Target: cytochrome b5 from *Saprospira grandis* (possibly one domain of it): MEELPLFSRSQLALRNGQDREEIWVAYQGLIYELNGSRLWRNGQHYGQWAGQDLTAELDQKAPHSAEHLKRFKLVGQLRL

Starting binder, a nanobody numbered sequentially along its chain: QVQLQESGGGLVQAGGSLRLSCAVSGITSSLYIMYWYRQAPGKQRELVAIIGRYGFEVYADSAKGRFTISRDNTKNTVYLQMDNLKPEDTAVYYCNAVYGSSRYWGQGTQVTVSS

Structure prediction before any mutation:
């Protein structure tokens, strides 16, 4: 795998499935593409998370909740 | 000046273990993402493992179950524990830190696994 491209927060925010077709989320600086994803159960919808850094949200859930992101394609990294 | 220094490489028998270290200087924050890459002679550099800013671990398929990435923020050092080594793990291993908008590379450490 080649080096992961860096994206700004503004670039991430556009990948929300509405402004652009891509549906991206970030976790600990890693960006995953969720296109084709089934909904995360327990009242959460990928549309409400799209284009966002979910580090705090996922860390406040059950332990290892972010492990489910590993099923998705790693597409980049979020710069500070 | 940001510098990354790998250490811990060497010659090991198949089935053996090595622990690589990547010491980071010049970045006073622990908010970098660290990657381990490897490159065997005549091959393209490939990803081995990633550790996120707060410890989230990601592994390439070739490393899963055998390699463990970790970080010690008090020493500003990232490790790659490599167990059950195989001849195909023979390569130069590089650490790569990403902090802010910049990438920083170490010079590499040679790992050689004999059969």
């Amino acid at each position: 795998m080649e080096e992961l491209p860096l994206f700004s927060r503004s670039q991430l925010a556009l990948r929300n499935g509405q402004d652009r077709e891509e549906i991206w989320v970030a976790y600990q600086g890693l960006i995953y593409e969720l296109n084709g994803s089934r909904l995360w159960r327990n009242g959460q919808h990928y549309g409400q998370w799209a284009g966002q850094d979910l580090t705090a949200e996922l860390d406040q859930k059950a332990p290892h909740s972010a492990e489910h992101l590993k099923r998705f394609k790693l597409v980049g990294q979020l710069r500070l | 000046q940001v510098q990354l220094q790998e250490s811990g490489g060497g010659l090991v028998q198949a089935g053996g273990s090595l622990r690589l270290s990547c010491a980071v200087s010049g970045i006073t924050s622990s908010l970098y993402i660290m990657y381990w890459y490897r490159q065997a002679p005549g091959k393209q550099r490939e990803l081995v493992a990633i550790i996120g800013r707060y410890g989230f671990e990601v592994y390439a398929d070739s490393a899963k179950g055998r390699f463990t990435i970790s970080r010690d923020n008090t020493k500003n050092t990232v490790y790659l524990q490599m167990d059950n080594l195989k001849p195909e793990d023979t390569a130069v291993y590089y650490c790569n830190a990403v902090y802010g908008s910049s990438r920083y590379w170490g010079q590499g450490t040679q790992v050689t696994v004999s059969s």

All structures and binding effects described here were computed; nothing was measured.

### Variant 1: V98L

The mutation V98L, in CDR3, was predicted to be strongly deleterious, so the baseline remained the starting design. Val98 of the binder had packed against the target's Gln77, a strand residue. With Leu98, the model did not settle on a reliable placement, so no new contacts could be compared. Leucine is as greasy as valine but longer, and the extra length may not have fitted here.

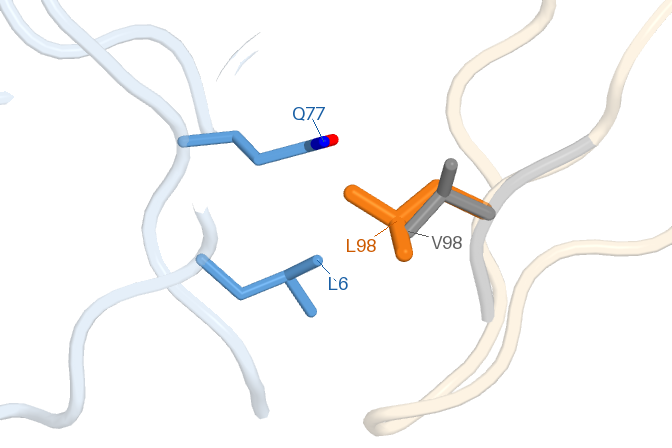
V98L laid onto the earlier design's pose, near target residues Leu6 and Gln77, with the old side chain in gray, the new one in orange and the target in blue. Only one of the repeated predictions is pictured each time, with dashes for its possible hydrogen bonds; a bond that most other predictions lack is treated as absent in the text.

### Variant 2: S101N

S101N, also in CDR3, was predicted to weaken binding, and it was not kept. Ser101 had made only light contact with the target's Leu6 and Arg79, and Asn101 touched the same two residues just as lightly. The contacts therefore do not explain the loss. One possibility is that a bulkier polar side chain gained nothing in return for its size.

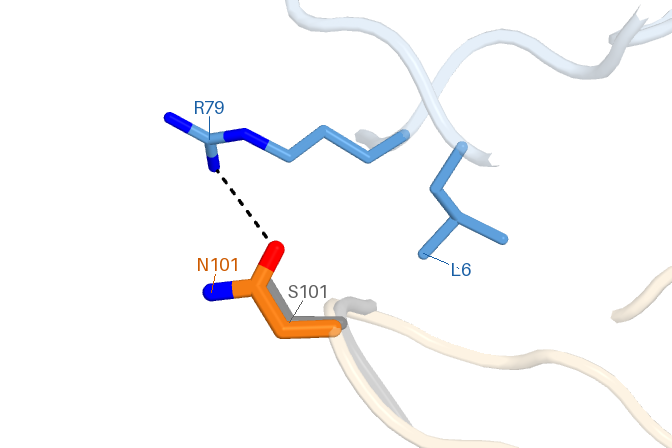
S101N beside target residues Leu6 and Arg79.

### Variant 3: L31T

In CDR1, L31T was predicted to be strongly deleterious, and the baseline stood. Leu31 had only brushed the target's Leu80, near the end of the chain. The model with Thr31 gave no dependable pose, so the effect cannot be traced to a particular lost contact. Threonine is smaller and more polar than leucine, which probably suited a leucine neighbor less well.

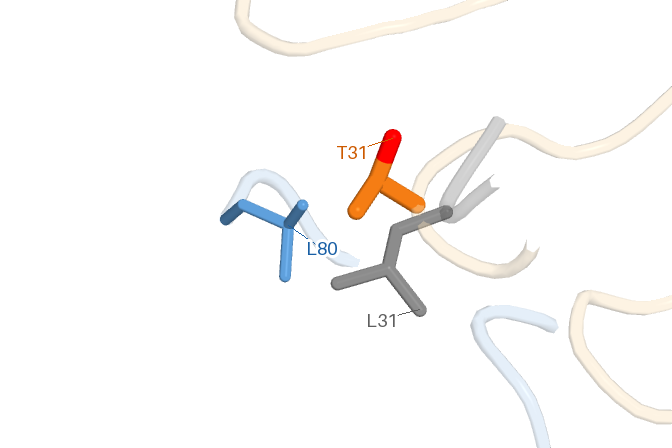
L31T beside target residue Leu80.

### Variant 4: E57V

The CDR2 mutation E57V was predicted to weaken binding greatly and was dropped. Glu57 had hydrogen-bonded to the target's Lys70 through its backbone, not its side chain. Valine also has a backbone, so that bond alone does not account for the result, and the variant's pose was too uncertain to show what changed. Removing a negative charge close to a positively charged lysine may have contributed.

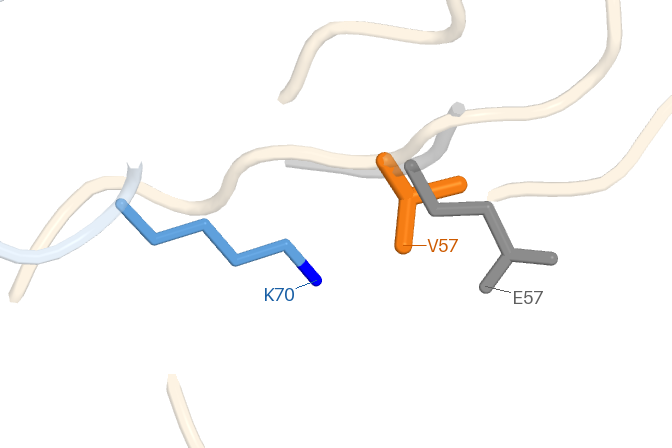
E57V beside target residue Lys70.

### Variant 5: S101A + R103N

This variant joined two CDR3 mutations, S101A and R103N. Together they were predicted to be beneficial, and the pair became the new baseline. Arg103 had packed on the target's Glu3, formed a salt bridge with it, and hydrogen-bonded to the backbone of Leu4. Asn103 kept only a hydrogen bond to Glu3. Ala101 still touched Leu6 lightly but no longer reached Arg79.

On paper this was a loss of contacts, so they do not explain the gain. Nor can the credit be divided, since neither mutation was tried alone. The result does suggest that the salt bridge was not essential.

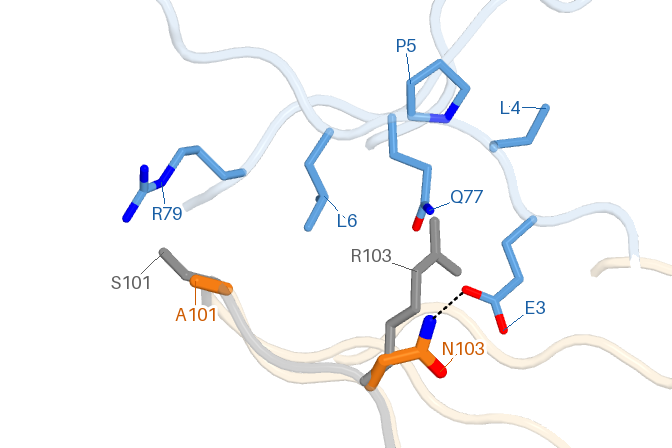
S101A + R103N near target residues Glu3, Leu4, Leu6, Gln77 and Arg79.

### Variant 6: Y54R + F56T

Two CDR2 mutations, Y54R and F56T, were made together and predicted to be strongly deleterious. The baseline did not change. Tyr54 had packed on the target's Gln28 and Thr55, with a backbone hydrogen bond to Gln28. Phe56 had covered much more: Tyr27, Gln28, Leu30, Tyr32, Ala66 and Lys70, again with a backbone hydrogen bond to Gln28.

No trustworthy pose emerged for the variant. Both changes removed an aromatic ring, which likely cost packing, but the pair does not show which loss mattered more.

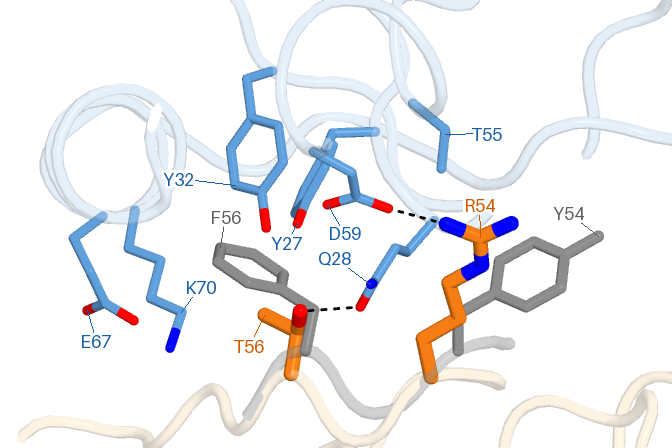
Y54R + F56T near target residues Tyr27, Gln28, Tyr32, Thr55 and Lys70.

### Variant 7: R53K

R53K, in CDR2, was predicted to be strongly deleterious and was not carried forward. Arg53 had done several jobs: its backbone paired with that of the target's Gln28, its side chain hydrogen-bonded to the backbone of Leu78, and it packed on Gln28 and Leu80. With Lys53 the predicted placement became unreliable. Lysine keeps the positive charge but has fewer hydrogen-bonding groups, so charge alone was probably not enough at this position.

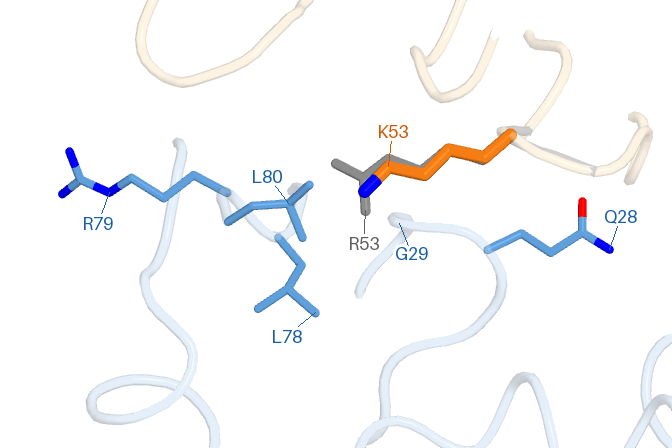
R53K near target residues Gln28, Leu78 and Leu80.

### Variant 8: F56Y

At the same CDR2 phenylalanine, F56Y was predicted to be deleterious, and the baseline held. Tyr56 kept every contact of Phe56 and added a hydrogen bond to the target's Tyr32. Judged by contacts alone, it should have been at least as good, so they do not explain the result. The added hydroxyl may have been a poor trade in a largely greasy setting, even with a partner.

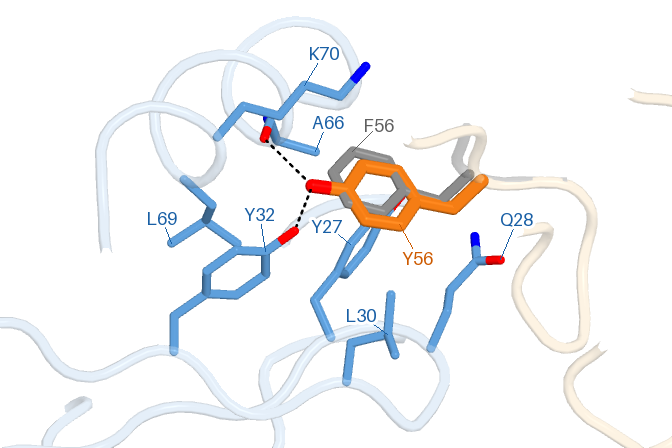
F56Y near target residues Tyr27, Leu30, Tyr32, Ala66 and Lys70.

### Variant 9: F56Q

F56Q placed a polar, non-aromatic side chain at that position and was predicted to be strongly deleterious. It was discarded. Phe56's broad packing on Tyr27, Leu30, Tyr32 and Ala66 of the target had no counterpart that could be read from the variant, whose pose was not reliable. Glutamine has no ring and is more polar, which plausibly made it a weak substitute.

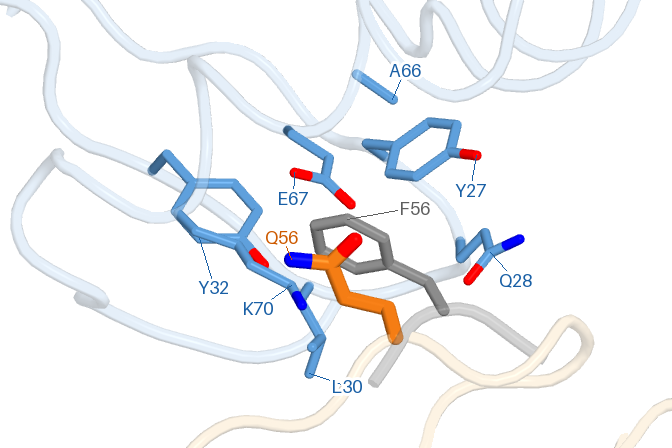
F56Q near target residues Tyr27, Leu30, Tyr32, Ala66 and Lys70.

### Variant 10: Y35H

For the CDR1 mutation Y35H, predicted affinity was far lower, so the baseline was retained. Tyr35 had packed on the target's Leu4 and Gln77 and hydrogen-bonded to Gln77. His35 kept the hydrogen bond but lost the packing. Elsewhere, Asn103 lost its hydrogen bond to Glu3, while Ile33 began to pack on Gln77. Histidine's smaller, more polar ring probably covered this patch less well.

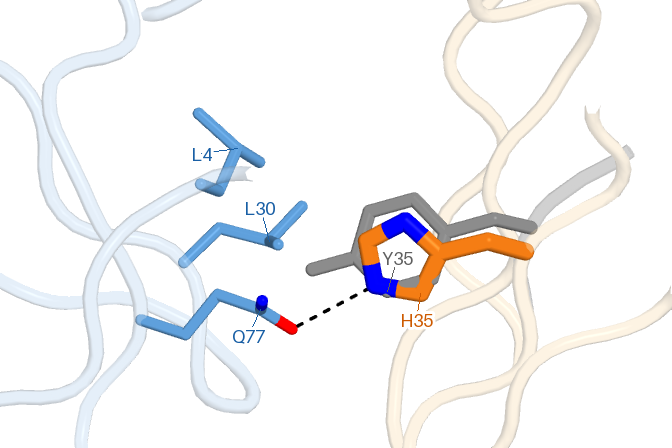
Y35H near target residues Leu4, Leu30 and Gln77.

### Variant 11: G100N + A101S

Two neighboring CDR3 mutations, G100N and A101S, were combined and predicted to be neutral, so the baseline stayed in place. Gly100 had lightly touched the target's Leu6 and Arg79; Asn100 made no steady contact. Ser101 touched both of those residues lightly, where Ala101 had touched only Leu6. Nearby, Val98 gained packing on Leu6 and Tyr99 lost packing on Leu80. These small gains and losses may have cancelled out.

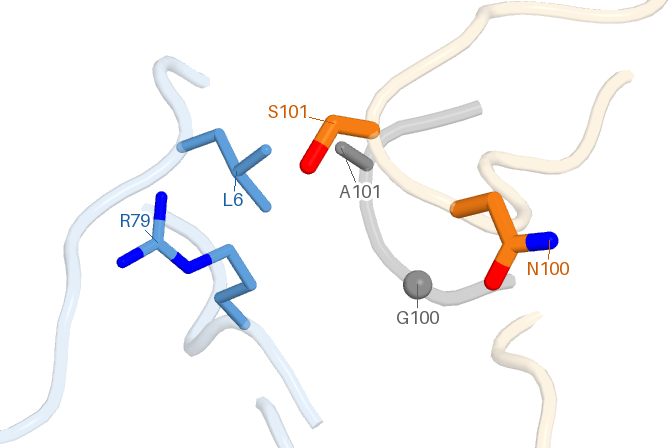
G100N + A101S near target residues Leu6 and Arg79.

### Variant 12: G52A

G52A, in CDR2, was predicted to strengthen binding and was adopted as the baseline. Gly52 had merely grazed the target's Gln28. Ala52 packed on both Gln28 and Leu30, and Val98 in CDR3 also came to pack on Leu6. The likely reason is simple: a methyl group added a little greasy surface where there was room for it.

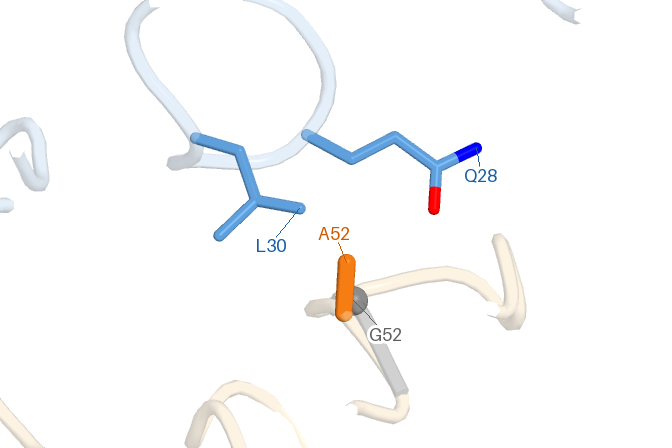
G52A beside target residues Gln28 and Leu30.

### Variant 13: Y35F + F56E

This variant paired Y35F in CDR1 with F56E in CDR2 and was predicted to be strongly deleterious. The baseline was left as it was. Phe35 kept Tyr35's packing on the target's Leu4 and Gln77 but lost the hydrogen bond to Gln77. Glu56 formed a salt bridge with Lys70, yet gave up packing on Gln28, Leu30, Tyr32 and Ala66, and its negative charge lay close to that of Glu67.

The salt bridge evidently did not make up for the other changes, though the two mutations cannot be separated here.

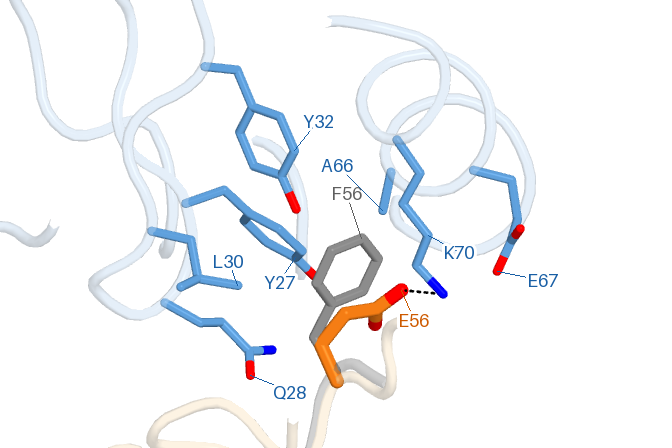
The F56E part of the variant, near target residues Tyr27, Leu30, Tyr32, Glu67 and Lys70.

### Variant 14: V98L on the current baseline

V98L was tried again, now alongside G52A, S101A and R103N. This time it was predicted to be beneficial, and it joined the baseline. Leu98 packed on the target's Leu6 and Gln77, as Val98 had. The differences lay around it: Leu31 packed on Leu80, Gly100 formed a backbone-to-backbone hydrogen bond with Leu80, and Ala101 packed on Arg79. Phe56 lost packing on Tyr32, and Tyr99 lost it on Leu80.

The altered surroundings may have made room for the longer side chain, but which earlier mutation mattered is unknown.

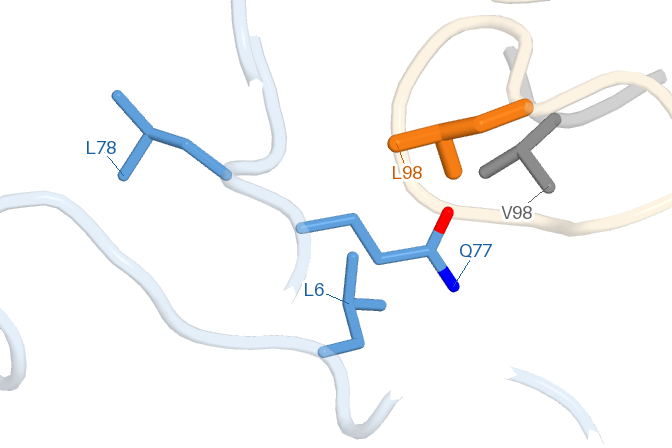
V98L on the later baseline, near target residues Leu6, Gln77 and Leu78.

### Variant 15: G55T

G55T, in CDR2, was predicted to weaken binding, and the baseline was kept. The backbone hydrogen bond from position 55 to the target's Gln28 survived, and Phe56 regained packing on Tyr32. Against that, Ala101 lost packing on Arg79 and Asn103 lost a hydrogen bond to Gln77. Threonine's added bulk may have shifted the fit slightly.

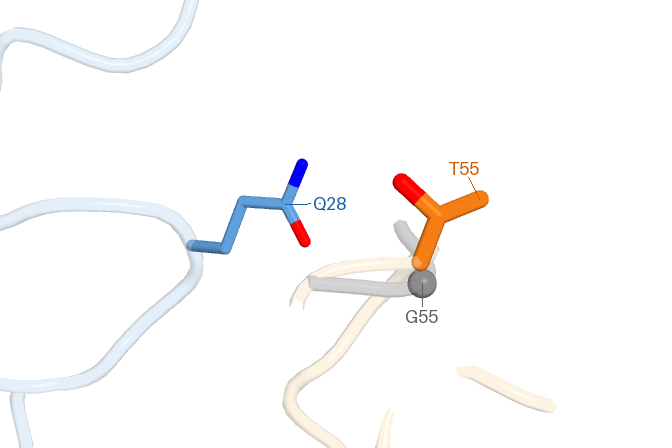
G55T beside target residue Gln28.

### Variant 16: F56I

F56I kept a greasy side chain at position 56 but removed the ring, and it was predicted to be deleterious. It was not adopted. Ile56 still packed on the target's Tyr27, Gln28 and Lys70 and kept the backbone hydrogen bond to Gln28, but it lost Leu30 and Ala66. In CDR1, Leu31 lost packing on Leu80 and Tyr35 lost it on Gln77. Isoleucine is smaller than phenylalanine and not aromatic, so it likely filled the site less completely.

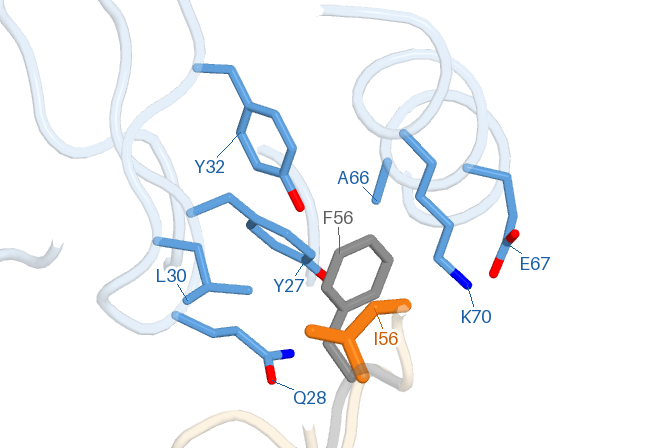
F56I near target residues Tyr27, Gln28, Leu30, Ala66 and Lys70.

### Variant 17: I50L

The CDR2 mutation I50L was predicted to be deleterious, leaving the baseline unchanged. Leu50 packed on the target's Leu30 just as Ile50 had, and the only recorded loss was Leu31's packing on Leu80. The two side chains are equally greasy and similar in size, so their different branching may have mattered.

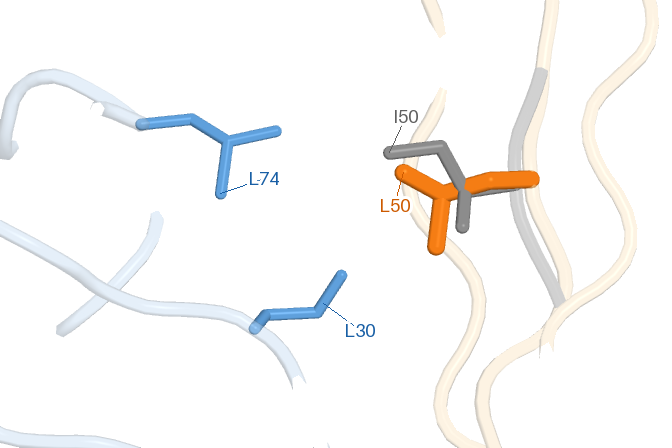
I50L near target residues Leu30 and Leu74.

### The resulting design

The best design overall was the baseline set by variant 14, carrying G52A, V98L, S101A and R103N. Its predicted affinity was far higher than that of the starting design, and its modelled interface was confident.

Final binder: QVQLQESGGGLVQAGGSLRLSCAVSGITSSLYIMYWYRQAPGKQRELVAIIARYGFEVYADSAKGRFTISRDNTKNTVYLQMDNLKPEDTAVYYCNALYGASNYWGQGTQVTVSS

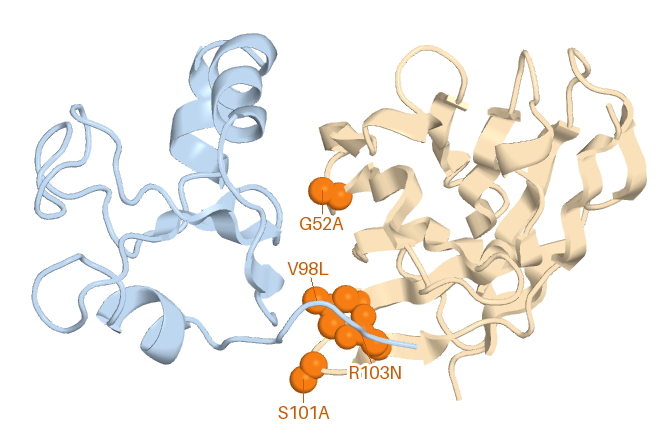
The whole final complex, with the target in pale blue, the binder in pale orange and the changed side chains as orange spheres.

### What this target favors in a binder

The predictions favored a large, purely greasy aromatic at position 56, facing Tyr27, Leu30, Ala66 and Lys70 of the target. Tyrosine, isoleucine and glutamine each scored worse there, and threonine and glutamate failed in pairs. Position 35 favored tyrosine over histidine; whether its hydroxyl is needed is unresolved, because phenylalanine was tried only alongside F56E.

Arginine suited position 53, where lysine did not replace it. Leucine at 31 and isoleucine at 50 were preferred to the single alternatives tried, as was glutamate at 57, although its recorded contact came from the backbone. Small residues suited the tight CDR2 positions: alanine at 52 and glycine at 55.

In CDR3, leucine at 98 was favored only after other changes had been made, a reminder that a rejected mutation can merit a second test. Alanine at 101 and asparagine at 103 helped as a pair, with their separate shares unknown. Asparagine at 101 was unfavorable in the starting design, while serine there, combined with G100N, was neutral.

The predictions therefore advise against putting polar or charged groups at position 56, adding bulk at position 55, or trusting a new hydrogen bond or salt bridge to make up for lost greasy packing.